The target was the serine/threonine-protein kinase RsbW from Desulfonauticus.

Target sequence: MEFILETNASSKEVRLVIVAVISILRRLVKEDVLYDVEIALSEACTNVVIHAYKGDIDSRDKKIRIKLEIDKKKGILLEVIDWGKQFILPQNLPDHDAESGRGIYIIRKVMDKFYYKRVEERNHILMYKKMEAEQWKMS

Starting minibinder: MKFESEEEALAFADELLDDIVAGLEEELGEPYPPDDEEERRRALREAFASPAGDGRIPILPKYNLVIEYRPSR

Predicted complex (target, then binder):
Amino acid sequence: MEFILETNASSKEVRLVIVAVISILRRLVKEDVLYDVEIALSEACTNVVIHAYKGDIDSRDKKIRIKLEIDKKKGILLEVIDWGKQFILPQNLPDHDAESGRGIYIIRKVMDKFYYKRVEERNHILMYKKMEAEQWKMS
Amino acid sequence: MKFESEEEALAFADELLDDIVAGLEEELGEPYPPDDEEERRRALREAFASPAGDGRIPILPKYNLVIEYRPSR
């Protein structure tokens, strides 16, 4: 099953959309998975709020889209999409800039995979959680 | 992931809305409008129980918060 959630890319609305994502998952997965997803989603959404629309004062067009795909065999796929400025992802990050890299480090600690891509004029952060059978609430 | 029955789909819709409403009320510190809650419950029930059901549900229009459900392709 797939869910698509959208809201404004502000700190307040991001907290609201995360509530909605966690509410969906609370029906389906155990609490340790919920904590991991909430942490990862919070870091990814914070990236959008702080970096993607930095310096843009046209507030009504700043959006965030979250795609949530749930499959008992594949696991959980989260995709965070924005239409802001390209996120500088360090394929070639030469140093350990603590602030730019900390969010990605945290995501990689709680999620099994992390990918960033820039497609046309959109940023995509993809995060994957591998699920064991006992981590599902539905049998 | 498919629902095995209409009863299961309706229960999921009700439980999901109840969780969303509770979480949003806690975050905002204000009650979710009762008339909007009833309307959203109906929309979610239809989206989950319908065989061709997808739906774009404006959960909190004031905050442009929208949920779209798509069954498996």

Nothing was tested at the bench; all structures and effects on binding were computed.

Carrying Gly55Ala + Val66Thr, the binder was predicted to bind better than the starting design, and it became the baseline. Position 55, in the binder's first strand, made no steady target contact either way. In the second strand, Thr66 kept valine's backbone hydrogen bond with target Glu6, and neighboring Leu65 gained packing against target Thr7. Threonine suits strands and is more polar than valine, but neither substitution could be credited alone.

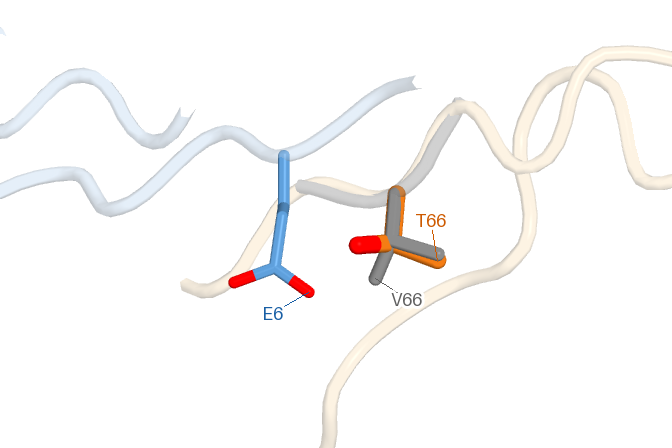
Val66Thr beside target Glu6, with the old side chain gray, the new one orange and target residues blue. Throughout, dashed lines are the polar contacts of just the one model drawn; only those that persist from model to model count as bonds in the text.

Our model estimated that Leu16Arg diminished binding. In the binder's first helix, leucine had packed against target Ile24. Arginine kept that contact and reached target Phe3, but brought its positive charge close to target Arg27. Repulsion, and the cost of placing a charge among hydrophobic groups, probably outweighed the added packing.

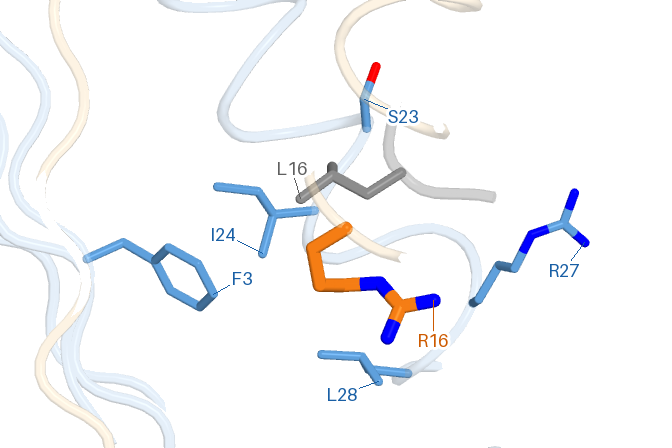
Leu16Arg with target Phe3, Ser23, Ile24, Arg27 and Leu28.

Glu8Arg + Ile67Val was expected to lower affinity sharply. Position 8, in the first helix, had no steady contact with the target before or after. Ile67, in the second strand, had packed against target Phe3, Leu5 and Ile24, whereas the shorter valine reached only Leu5. An underfilled hydrophobic patch was the likelier cause, though the charge reversal may have contributed.

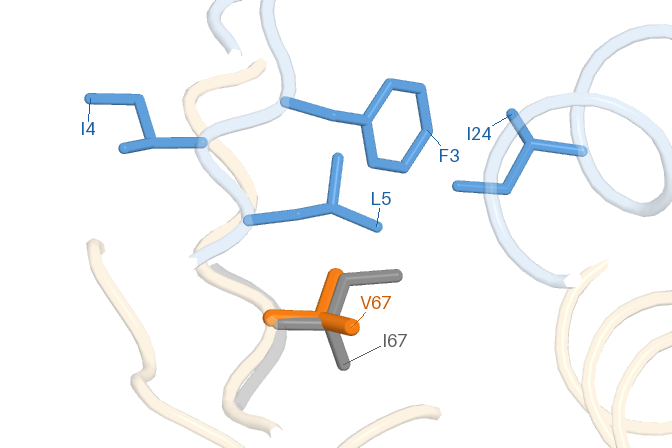
Ile67Val with target Phe3, Ile4, Leu5 and Ile24.

Against the baseline, Arg56Trp + Asn64Lys likely lost on binding by a wide margin. In the first strand, tryptophan removed a positive charge near target Arg65 and packed against target Ile4 and Glu6, both seemingly helpful changes. However, the binder's loop residue Asn64 had hydrogen-bonded to and packed against target Asn8, which lysine only grazed. Losing that amide pairing was a plausible cause.

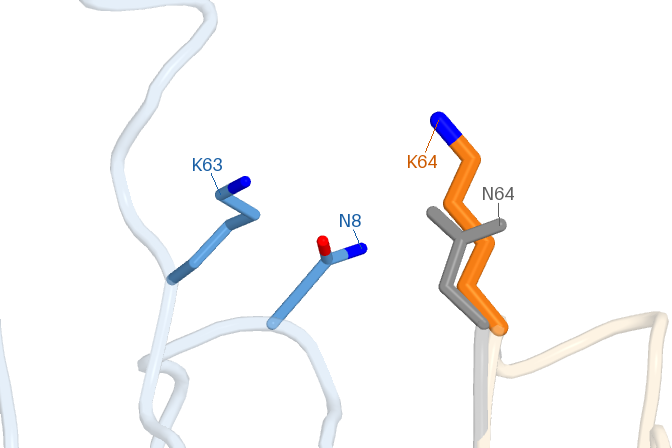
Asn64Lys with target Asn8 and Lys63.

Phe48Tyr + Leu60Met yielded a looser binder in the prediction. Phe48, in the second helix, had packed against target Phe3, while tyrosine made no steady contact, perhaps because its hydroxyl suited that nonpolar spot poorly. In the first strand, methionine gave up Leu60's faint contact with target Leu16. Either substitution could have been responsible.

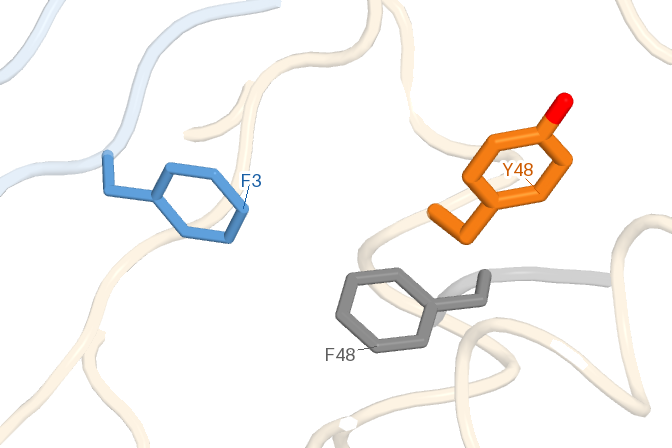
Phe48Tyr beside target Phe3.

With Ile20Leu + Leu65Ser, the binder was predicted to bind much like the baseline, and the pair was not kept. In the first helix, leucine packed against target Ala20, which isoleucine had only brushed. Ser65 traded leucine's packing on target Thr7, Leu16 and Val17 for a hydrogen bond to Thr7. Gains and losses may have canceled.

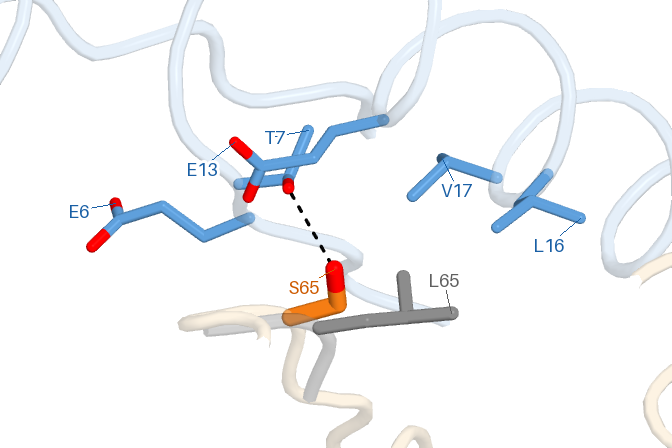
Leu65Ser with target Glu6, Thr7, Glu13, Leu16 and Val17.

The model estimated that Phe48Tyr + Arg56Glu greatly diminished binding. Tyrosine again lost the contact with target Phe3. Glutamate removed the like-charge pairing with target Arg65 but formed no steady contact of its own. The binder's Asn64 also lost its hydrogen bond to target Asn8, so some of the damage may have been indirect.

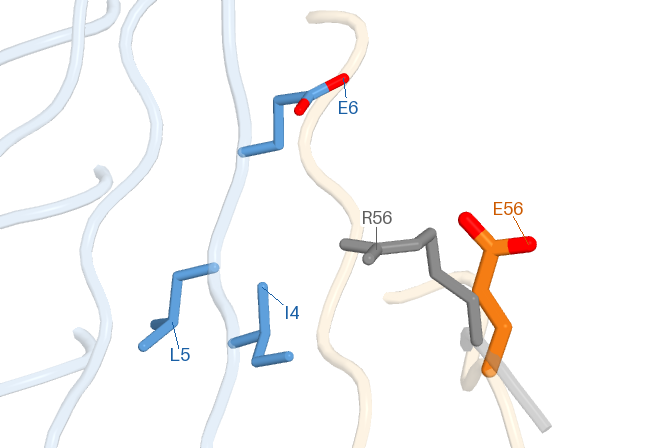
Arg56Glu with target Ile4, Leu5 and Glu6.

Glu27Ala was expected to leave affinity essentially intact and was not adopted. Glu27, in the first helix, had formed a salt bridge with target Arg15 and packed against it and target Leu16. Alanine hardly reached either, which suggested that these contacts were worth little, as is common for salt bridges exposed to water.

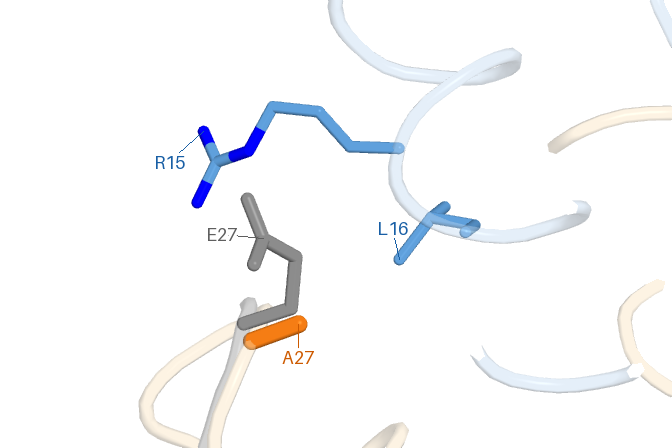
Glu27Ala with target Arg15 and Leu16.

Set against the baseline, Glu68Val likely won on binding, and it was carried forward. Both residues made the same backbone hydrogen bond with target Ile4, and the binder's Arg70 lost its packing there, so the contacts did not explain the gain. Valine favors strand geometry and may have steadied the binder's second strand where it paired with the target.

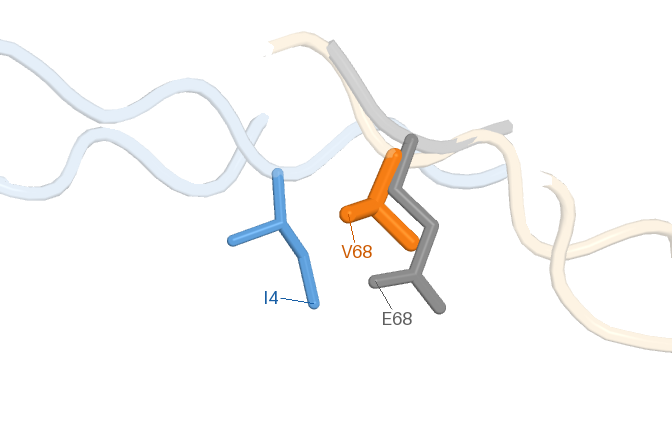
Glu68Val beside target Ile4.

Ser72Asp yielded a binder modeled as equivalent to the baseline, which stayed unchanged. In the loop at the binder's C-terminus, both side chains hydrogen-bonded to the backbone of target Met1. Binder Arg70 regained its packing on target Ile4, but neither that nor the added charge appeared to matter.

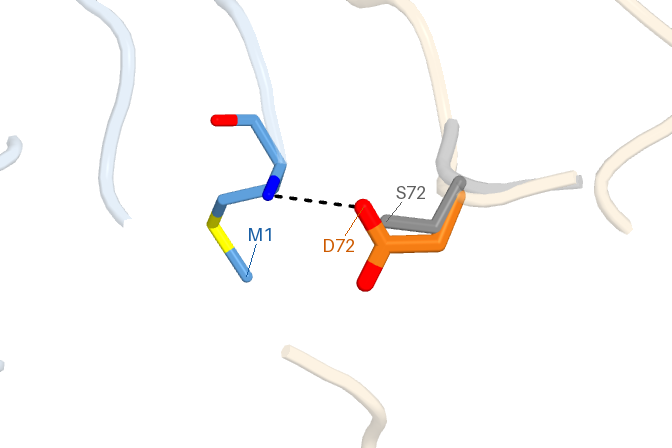
Ser72Asp beside target Met1.

Carrying Gly23Trp, the binder was predicted to bind far worse than the baseline. Glycine, in the first helix, had lain just within reach of target Val19, and tryptophan packed against target Arg15, Leu16 and Val19. Farther along, binder Leu16 lost its packing on target Ser23, and binder Asp19 its salt bridge with target Arg27. The bulky ring probably shifted a closely fitted helix despite adding contacts of its own.

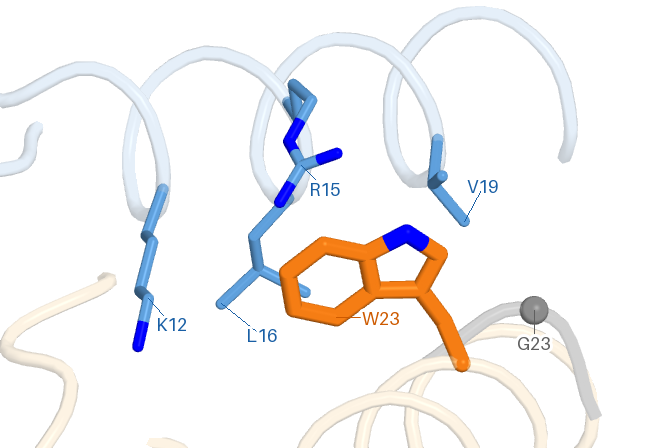
Gly23Trp with target Lys12, Arg15, Leu16 and Val19.

Our model estimated that Glu27Asn + Asn64Lys weakened binding. Asn27 replaced the salt bridge to target Arg15 with a hydrogen bond and packed against target Val19. Lys64 packed against target Asn8 but made no hydrogen bond to it. Since alanine had been tolerated at position 27, the substitution at 64 was the stronger suspect.

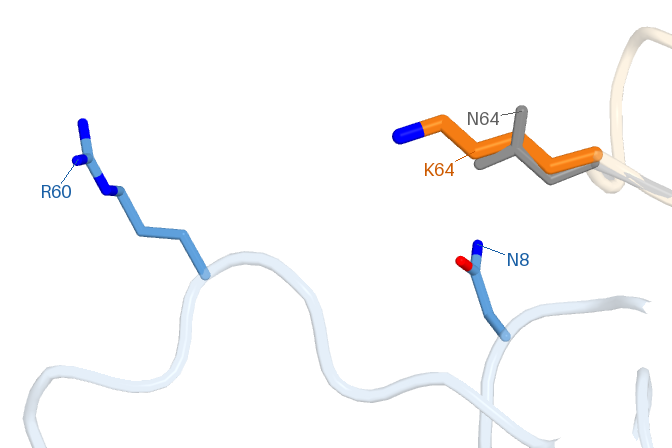
Asn64Lys with target Asn8 and Arg60.

Ile20Leu + Ala43Gln was expected to raise affinity, and this design became the baseline. Where isoleucine had only skimmed the target helix, Leu20 packed against target Ala20 and Ser23 and made a backbone hydrogen bond to Ser23. Position 43, in the second helix, had no steady target contact in either form. Leucine's shape and preference for helices offered the more direct explanation, although it was never tested alone.

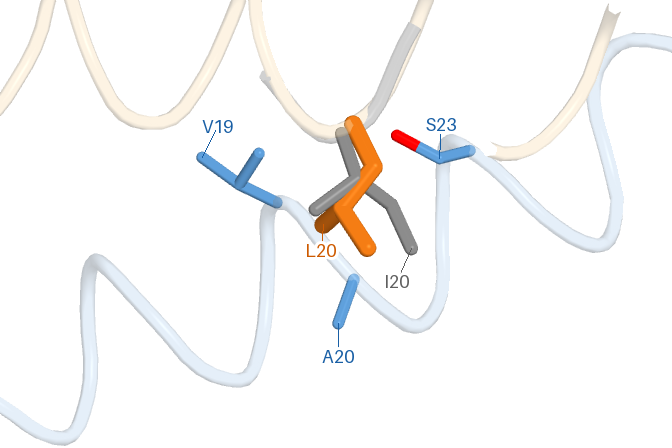
Ile20Leu with target Val19, Ala20 and Ser23.

Against this baseline, Leu20Val + Asn64Leu likely lost heavily on binding. The shorter valine packed against target Ala20 and Ile24 but gave up leucine's contacts with Ser23. Leu64, lacking an amide, could not keep the hydrogen bond to target Asn8 and made only glancing contact. Binder Phe48 also left target Phe3. Both substitutions may have contributed.

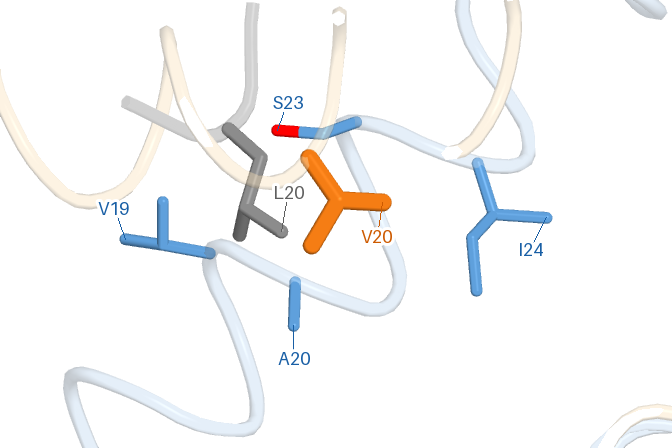
Leu20Val with target Val19, Ala20, Ser23 and Ile24.

Tyr63Phe gave a binder predicted to match the baseline and was not retained. In the loop before the second strand, phenylalanine preserved both the backbone hydrogen bond to target Thr7 and the packing on target Lys12, Glu13 and Leu16. The hydroxyl therefore seemed dispensable.

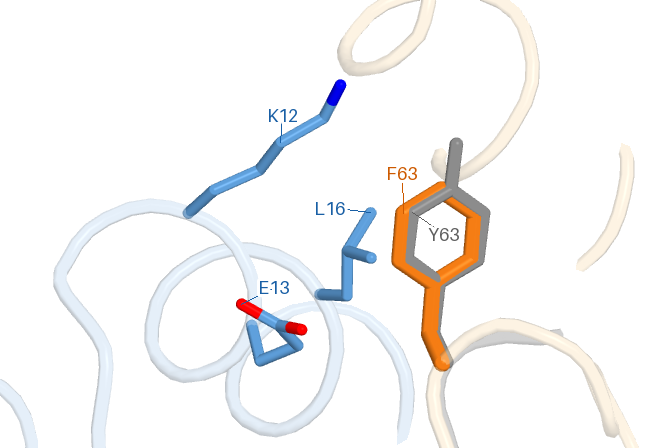
Tyr63Phe with target Lys12, Glu13 and Leu16.

With Asp19Ile + Phe48Leu, the binder was predicted to bind like the baseline, and neither substitution was kept. In the first helix, Ile19 exchanged the salt bridge with target Arg27 for packing on target Arg26 and Arg27, while still touching Ser23. Leu48 lost the contact with target Phe3. Either the new packing compensated, or the lost contacts mattered little, in which case losing Phe3 would not by itself explain the earlier Phe48Tyr results.

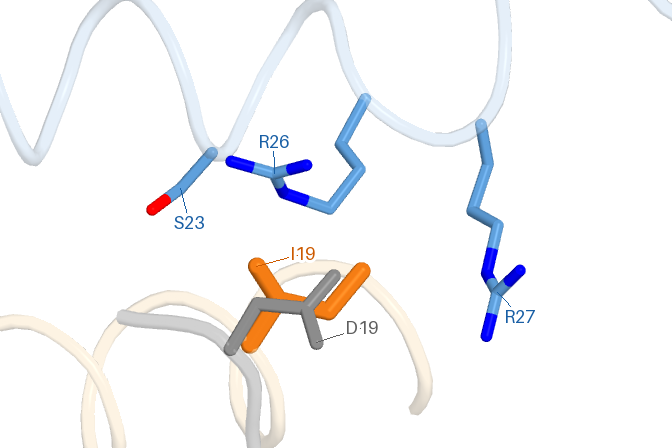
Asp19Ile with target Ser23, Arg26 and Arg27.

The best design overall carried Ile20Leu + Ala43Gln + Gly55Ala + Val66Thr + Glu68Val. It was predicted to bind far better than the starting design, with a confidently modeled interface.

Final sequence: MKFESEEEALAFADELLDDLVAGLEEELGEPYPPDDEEERRRQLREAFASPAGDARIPILPKYNLTIVYRPSR

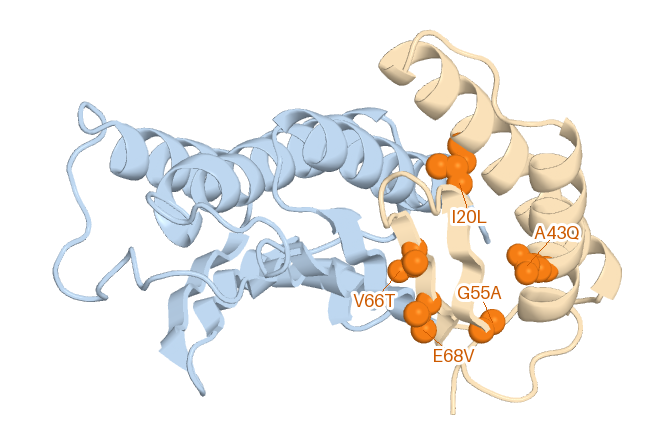
The final complex, with the target pale blue, the binder pale orange and side chains that differ from the start as orange spheres.

The predictions favored a binder that paired its second strand with the target's N-terminal strand, through backbone hydrogen bonds from positions 66, 68 and 70 to target Glu6, Ile4 and Glu2. Strand-forming residues suited this edge: valine at 68, threonine at 66 and isoleucine rather than the smaller valine at 67. In the preceding loop, either aromatic ring served at 63, while asparagine at 64 appeared important, since every design that lost its hydrogen bond to target Asn8 fared worse.

Along the binder's first helix, the predictions favored leucine at 16, probably leucine at 20, and glycine over a bulky ring at 23, all lying against the target helix from Arg15 to Leu28. The salt bridges from binder positions 19 and 27 seemed replaceable. The clearest things to avoid were a positive charge at 16, near target Arg27, and crowding at 23. Tyrosine at 48 and replacements for Arg56 also appeared only in designs predicted to bind worse, though always alongside another substitution.